Side-chain changes in a minibinder against a Trichuris protein-disulfide reductase

The target is a protein-disulfide reductase from Trichuris.

Target sequence: MSSDASIHTGNWLEGIRLMKTNFLGVASPVQLEMLWNKVILLYFTASWCSACEKFMEKLKEFTGQINFDQLEIVMICVDSDQAVARNYLSKKHRKWAWLEANQEKVKQLMATYDVICIPVVVLVDRNGKVLRKNIRAQIASSIGKRAKVIVNEWVKQLHSNEFATGKK

Starting binder sequence: MLTLKPRAKRPANKDYADKAYEYLKERYGDSEHIRELYKEMKRLAKSGDYFEFEDENGIEFAFPF

Here is the predicted structure of the unmutated complex.
Amino acid sequence: MSSDASIHTGNWLEGIRLMKTNFLGVASPVQLEMLWNKVILLYFTASWCSACEKFMEKLKEFTGQINFDQLEIVMICVDSDQAVARNYLSKKHRKWAWLEANQEKVKQLMATYDVICIPVVVLVDRNGKVLRKNIRAQIASSIGKRAKVIVNEWVKQLHSNEFATGKK
Amino acid sequence: MLTLKPRAKRPANKDYADKAYEYLKERYGDSEHIRELYKEMKRLAKSGDYFEFEDENGIEFAFPF
Repeated sequence: MSSDASIHTGNWLEGIRLMKTNFLGVASPVQLEMLWNKVILLYFTASWCSACEKFMEKLKEFTGQINFDQLEIVMICVDSDQAVARNYLSKKHRKWAWLEANQEKVKQLMATYDVICIPVVVLVDRNGKVLRKNIRAQIASSIGKRAKVIVNEWVKQLHSNEFATGKK
Repeated sequence: MLTLKPRAKRPANKDYADKAYEYLKERYGDSEHIRELYKEMKRLAKSGDYFEFEDENGIEFAFPF
């Protein structure tokens, strides 16, 4: 019986709270089970990053044409000041999740995913295993029905990986 | 061609231009263009300006350091 890496193996969420901010601006933790059976886009950004702001508009456009039953966006802020990072994340986009993490954990995530520059997106499964990298241009160029096709391809990859790892 | 994008300030980092140059050399090679960008980065840093980058496909990015 294999263990669930999302809970007990020092995975990408160990010691980190997954958060959402509701329509009233109240931030609260959400259960990690929310990520099950979804592809997850880790989005590395910073409050001072103009390139990130420009890309975020494309990411909004991309996600505005798909439903969240199959995809979760998880924002990670690389600002060195944790209070600045939290303030930015809690106010930036109400539909997306974000990580409440100290800066040491953020640096660990950046190292794990080889984040050299920002903005960057990494597609992962619920265990933080990379499904795709270098997809920023694909997201930025996607319109309308193309975004849905792309997400469906990502979901097919997720299911193929689950089968290949013997999870039945 | 990789170009610089001067931006509004962020908290100062005296090493930003030098660190950016080392990454750009590794990724794009030590060409005359990369050396010219480094000279421009040093001029911007001396005036206290922050900068980001745009590649030949219009993809903008920054370094998080």

All structures here are computer models, and the binding effects are predicted from them rather than measured.

The first variant makes three changes to the starting binder, the initial baseline: Arg10Ile, Tyr23Lys and Ala62Val. Loop residue Arg10 rests on the target's Trp48, helical Tyr23 on its Ile116, and loop residue Ala62 forms a backbone hydrogen bond with its Ile118. This variant is predicted to bind less avidly than the baseline. The new residues keep those partners, while Val62 and the binder's Pro64 add packing around target Trp48 and Ile118. The contacts do not explain the loss.

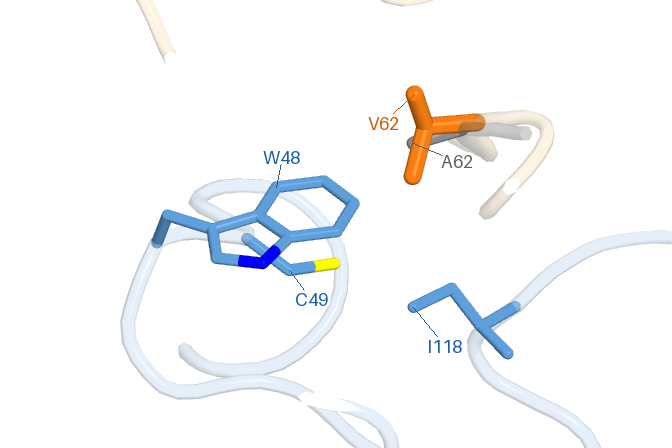
Ala62Val beside target Trp48, Cys49 and Ile118, with the old side chain gray, the new one orange and target residues blue. The close-ups each come from a single predicted structure, whose polar contacts are dashed; only those that persist from model to model count as bonds in the text.

The next variant combines Glu52Thr, Phe61Met and Pro64Ile. Strand residue Glu52 hydrogen-bonds to the target backbone at Ser50 and Ala51, Phe61 on another strand touches target Cys117, and Pro64 meets target Val78 and Met110. The binder's predicted hold is much weaker. Met61 and Ile64 reach more of the target, but Thr52 has no lasting contact, and the binder's Arg7 and Arg10 lose their packing. Broader greasy contact apparently cannot compensate for what is lost.

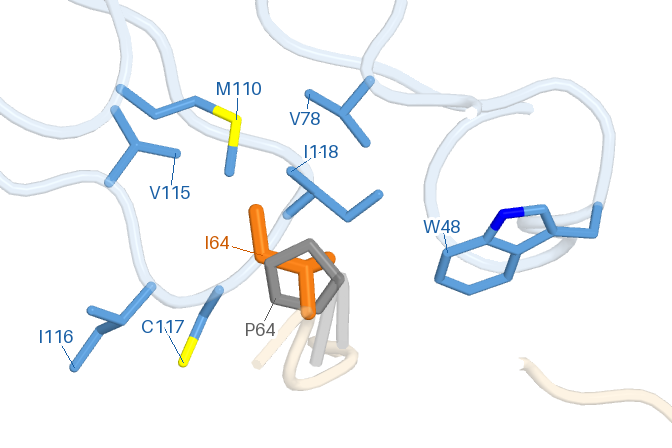
Pro64Ile among target Trp48, Val78, Met110 and Val115 through Ile118.

Arg7Met, Phe61Leu and Ala62Ser alter a loop residue lying against target Ser50, the ring on target Cys117 and the backbone partner of target Ile118. The computed outcome is a large loss of binding. No reliable bound arrangement emerges, so the cause cannot be traced to one change.

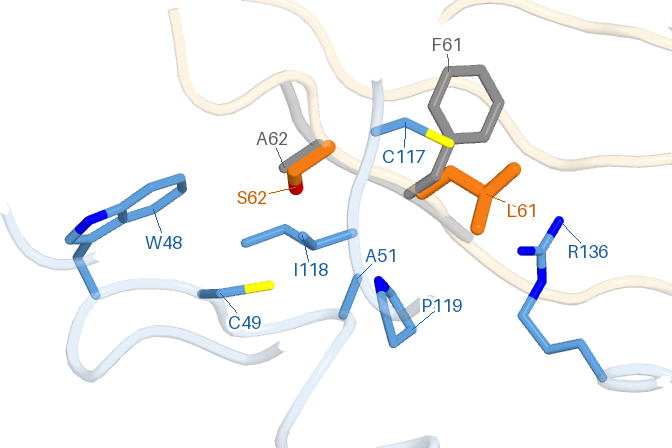
Phe61Leu and Ala62Ser with target Trp48, Cys49, Ala51, Cys117, Ile118, Pro119 and Arg136.

Ala62Trp alone puts a large ring system where the binder's backbone meets that of target Ile118. The swap is expected to leave a far weaker binder. Its placement on the target is uncertain, but backbone pairing requires close approach, which an indole probably obstructs.

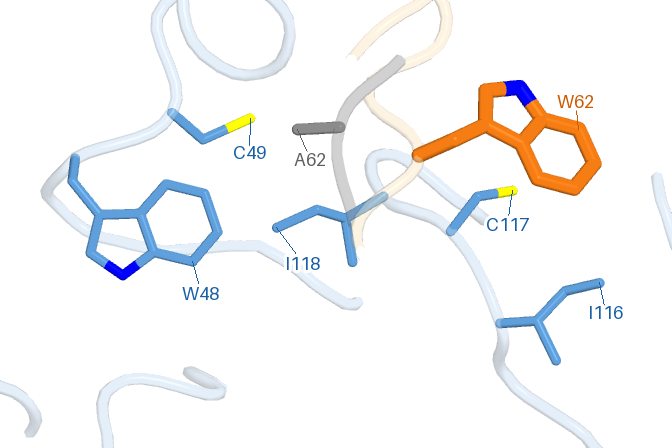
Ala62Trp near target Trp48, Cys49, Ile116, Cys117 and Ile118.

Ala62Arg gives the same partner of target Ile118 a long, flexible, charged side chain. This binder is predicted to bind far less avidly, and it too has no dependable docked position. Bulk is the likely shared problem, although the earlier serine variant cautions that smallness may not suffice.

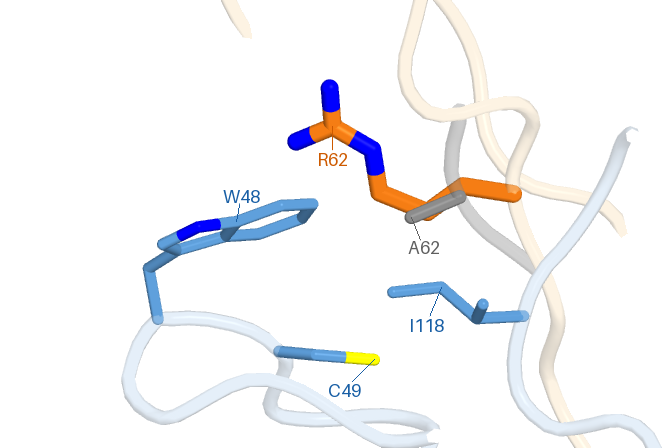
Ala62Arg near target Trp48, Cys49 and Ile118.

Glu52Met, Glu60Ile and Phe63Leu come together. Besides the hydrogen bonds of Glu52, they involve strand residue Glu60, which forms a salt bridge with target Lys54 and a backbone hydrogen bond with target Arg136, and loop residue Phe63, which touches target Cys117. The modelled hold is much weaker. The complex is too uncertain to read, but hydrocarbon and thioether side chains cannot do the polar work of two carboxylates.

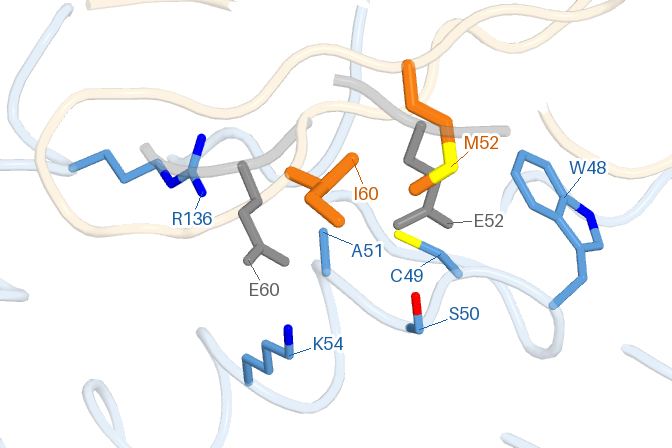
Glu60Ile and Glu52Met with target Trp48 through Ala51, Lys54 and Arg136.

Glu52Lys reverses the charge facing the target backbone at Ser50 and Ala51. The predicted result is a large loss of binding, with no trustworthy model of the complex. These target residues begin a helix, where exposed backbone NH groups typically welcome an anion. Lysine, a positively charged donor, is probably a poor match.

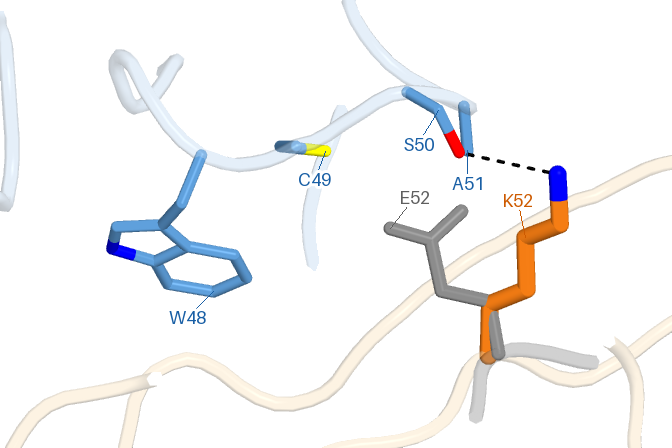
Glu52Lys beside target Trp48, Cys49, Ser50 and Ala51.

Glu52Gln keeps the reach of that hydrogen-bonding side chain but removes its charge. The exchange is expected to leave a weaker binder. Gln52 still bonds to the backbone of target Ala51 but not Ser50, and the binder's Arg7 also leaves that serine. An amide seems to replace only part of what the carboxylate provides.

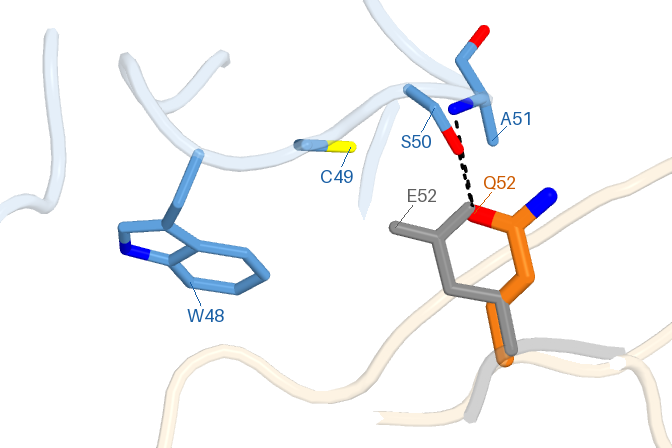
Glu52Gln beside target Trp48, Cys49, Ser50 and Ala51.

Arg10Thr, Glu52Val and Pro64Gly shorten the residues that meet target Trp48, the Ser50–Ala51 backbone and the Val78–Met110 patch, respectively. This binder is computed to bind far less avidly and settles into no convincing position. Valine cannot accept the hydrogen bonds, while glycine offers less surface and rigidity than proline, so several causes are plausible.

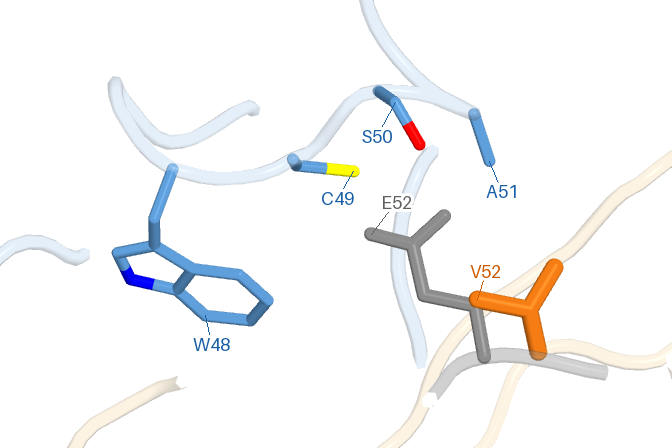
Glu52Val beside target Trp48, Cys49, Ser50 and Ala51.

Arg10Phe, Glu60Leu and Phe63Ala replace side chains touching target Trp48, Lys54 and Cys117, in that order. The predicted hold is much weaker, and the binding geometry is unresolved. Leucine cannot form the salt bridge and alanine lacks the ring, but their effects cannot be separated from that of Phe10.

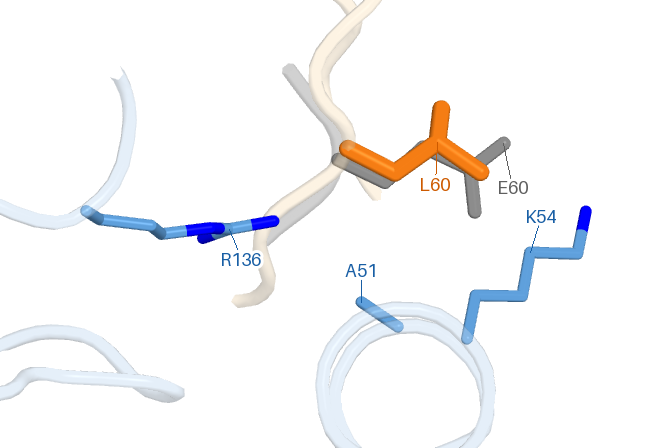
Glu60Leu with target Ala51, Lys54 and Arg136.

Arg10Tyr, Glu52Asp and Phe61Val revisit the contacts with target Trp48, the Ser50–Ala51 backbone and Cys117. The computed outcome is a large loss of binding. Tyr10 only grazes the tryptophan, Asp52 finds no stable partner, and Val61 touches target Cys117 and Ile118. The binder's Glu60 loses its backbone bond to target Arg136, though Tyr23 and Asp55 gain polar contacts. Aspartate may be too short despite its charge, but it is not tested alone.

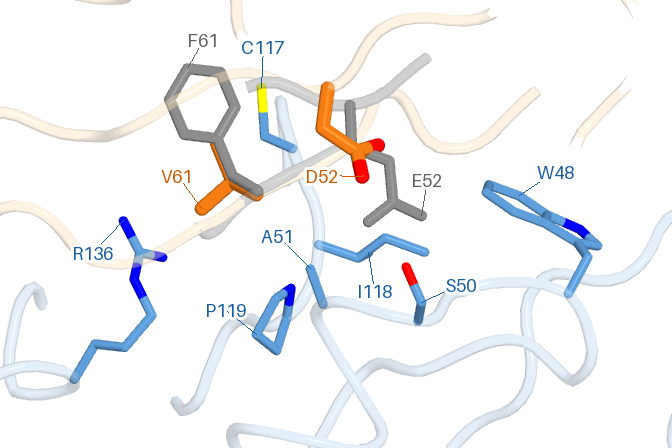
Phe61Val and Glu52Asp with target Trp48, Ser50, Ala51, Cys117, Ile118, Pro119 and Arg136.

Lys9Pro changes a loop residue that has no persistent contact with the target. The swap is predicted to give a stronger binder, and this variant becomes the baseline. Pro9 makes no steady contact either, so the interface offers no direct explanation. Proline may stiffen the loop carrying the binder's Arg7 and Arg10.

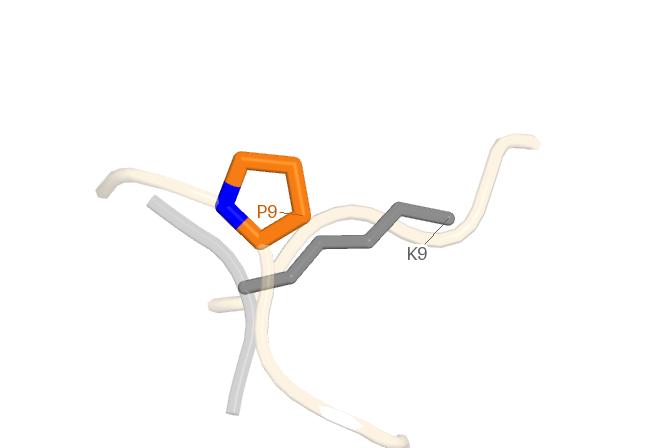
Lys9Pro, with no target residue near enough to be drawn.

Thr3Lys, Arg7Gln and Ile59Glu are added to the Pro9 baseline. Strand residue Thr3 has no regular target partner, Arg7 lies against target Ser50 and near the like charge of target Lys54, and strand residue Ile59 rests on target Arg136. This binder is expected to bind more avidly, and all three changes are carried forward. Lys3 remains without a partner, Gln7 hydrogen-bonds to the serine, and Glu59 keeps the arginine contact while bonding to the backbone of target Ala137. Less repulsion and the new hydrogen bonds could each help, though no single change can be credited.

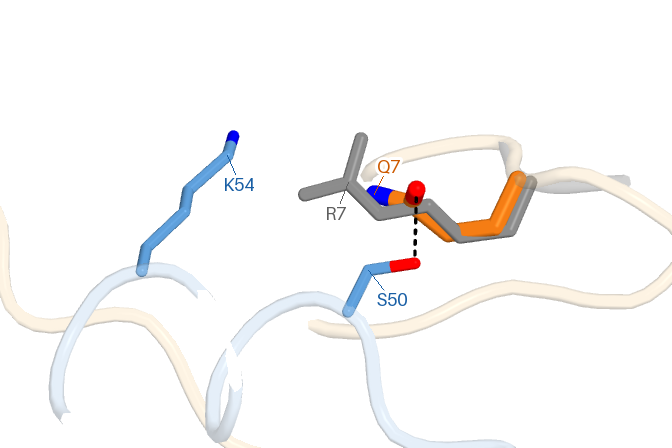
Arg7Gln with target Ser50 and Lys54.

Leu2Ile alters a loop residue near the binder's amino terminus that has no steady target contact. The predicted hold is essentially unchanged, and the baseline keeps leucine. Ile2 also stays off the target, consistent with a conservative exchange outside the interface.

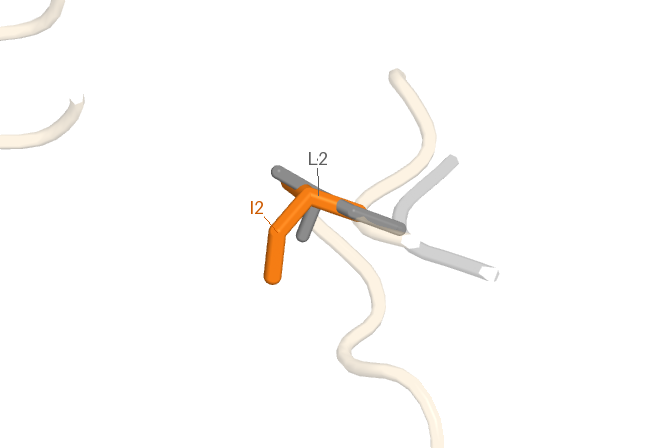
Leu2Ile, with no target residue near enough to be drawn.

Pro6Glu replaces a strand residue that likewise has no lasting target partner. The modelled outcome is a large loss of binding. Glu6 gains no partner, and neighboring Gln7 loses its hydrogen bond to target Ser50, although the binder's Glu59, Phe63 and Pro64 add packing. The proline may help by holding this stretch of chain in shape.

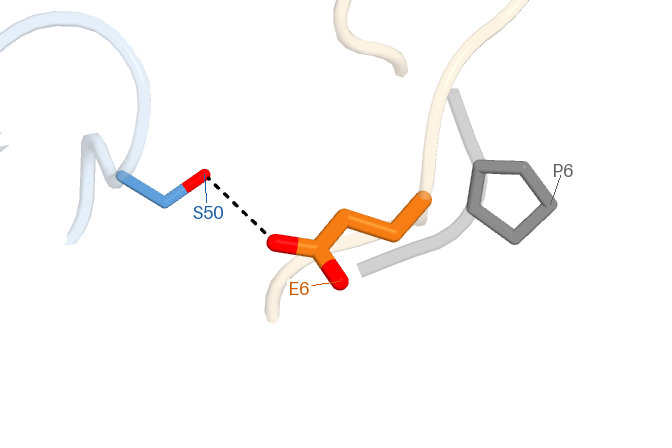
Pro6Glu near target Ser50.

Phe53Val shrinks a strand residue next to the binder's Glu52, with no stable target contact of its own. The swap is predicted to leave an about equally good binder and is not retained. Val53 stays off the target, while the binder's Ala62 and Pro64 now touch target Trp48, apparently to little net effect.

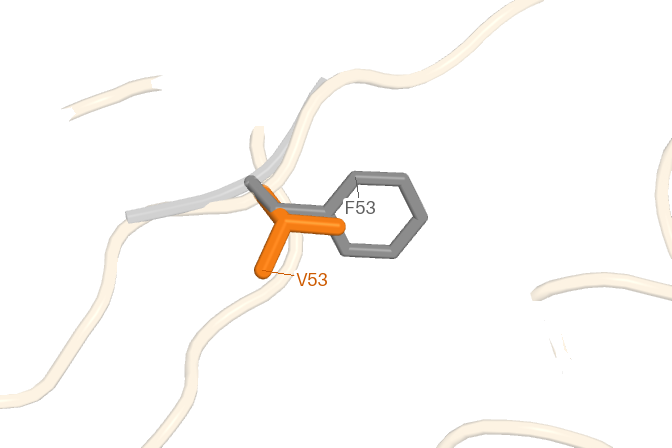
Phe53Val, with no target residue near enough to be drawn.

Arg10Glu, Phe61Tyr and Phe63Ala reverse the charge beside target Trp48 and alter both rings on target Cys117. This binder is computed to bind far less avidly, with no credible placement on the target. Removing one ring and adding a hydroxyl to the other may disturb nonpolar packing, but the charge reversal could also contribute.

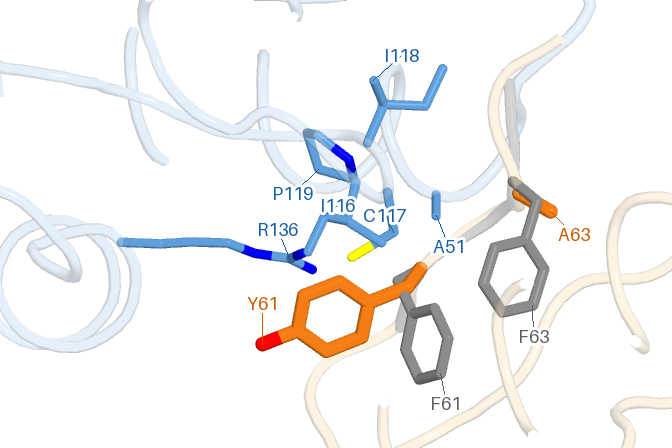
Phe61Tyr and Phe63Ala with target Ala51, Ile116 through Pro119 and Arg136.

Glu52Asp, Glu60Lys and Phe61Tyr change the side chains meeting the target's Ser50–Ala51 backbone, Lys54 and Cys117. The predicted hold is much weaker, and the model leaves the contacts undetermined. Lys60 would face a like charge in place of a salt bridge, and Asp52 may again fall short.

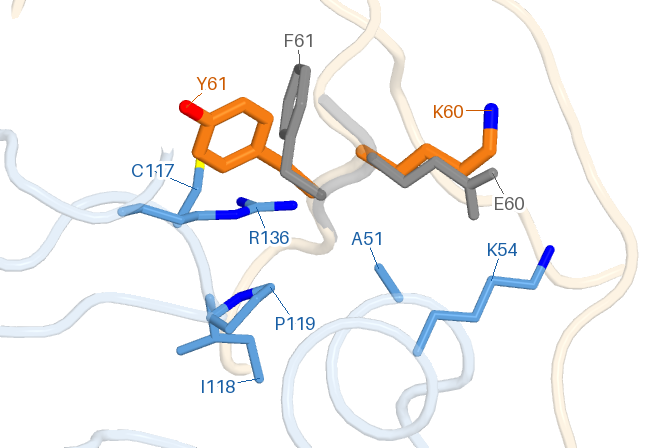
Glu60Lys and Phe61Tyr with target Ala51, Lys54, Cys117, Ile118, Pro119 and Arg136.

The best design overall carries Thr3Lys, Arg7Gln, Lys9Pro and Ile59Glu. Its interface is modelled with confidence, and it is predicted to bind more strongly than the starting binder.

Final binder sequence: MLKLKPQAPRPANKDYADKAYEYLKERYGDSEHIRELYKEMKRLAKSGDYFEFEDENGEEFAFPF

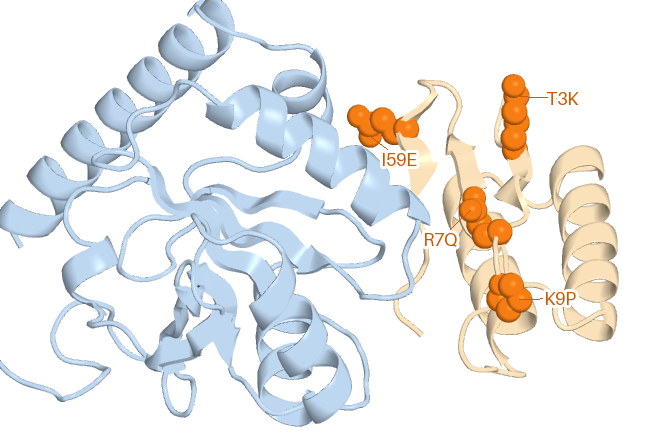
The final complex, with the target pale blue, the binder pale orange and the side chains that differ from the start as orange spheres.

Against this target, the predictions favor a binder with Glu52 to accept hydrogen bonds from the target's Ser50–Ala51 backbone, and a compact Ala62 that allows backbone pairing with target Ile118. Single changes support both preferences. Evidence from combined changes favors keeping the binder's Glu60 opposite target Lys54, Phe61 and Phe63 on target Cys117, and Pro64 on target Val78 and Met110, along with Arg10 and Tyr23 against target Trp48 and Ile116.

At the edges, the predictions favor neutral, polar Gln7 near target Ser50 and Lys54 together with Glu59 near target Arg136 and Ala137, as well as prolines at binder positions 6 and 9, which may shape the chain. They argue against bulk at position 62, a neutral or positive residue at 52, and probably a positive one at 60. Extra nonpolar contact is not a dependable route to stronger predicted binding, especially when existing hydrogen bonds are lost.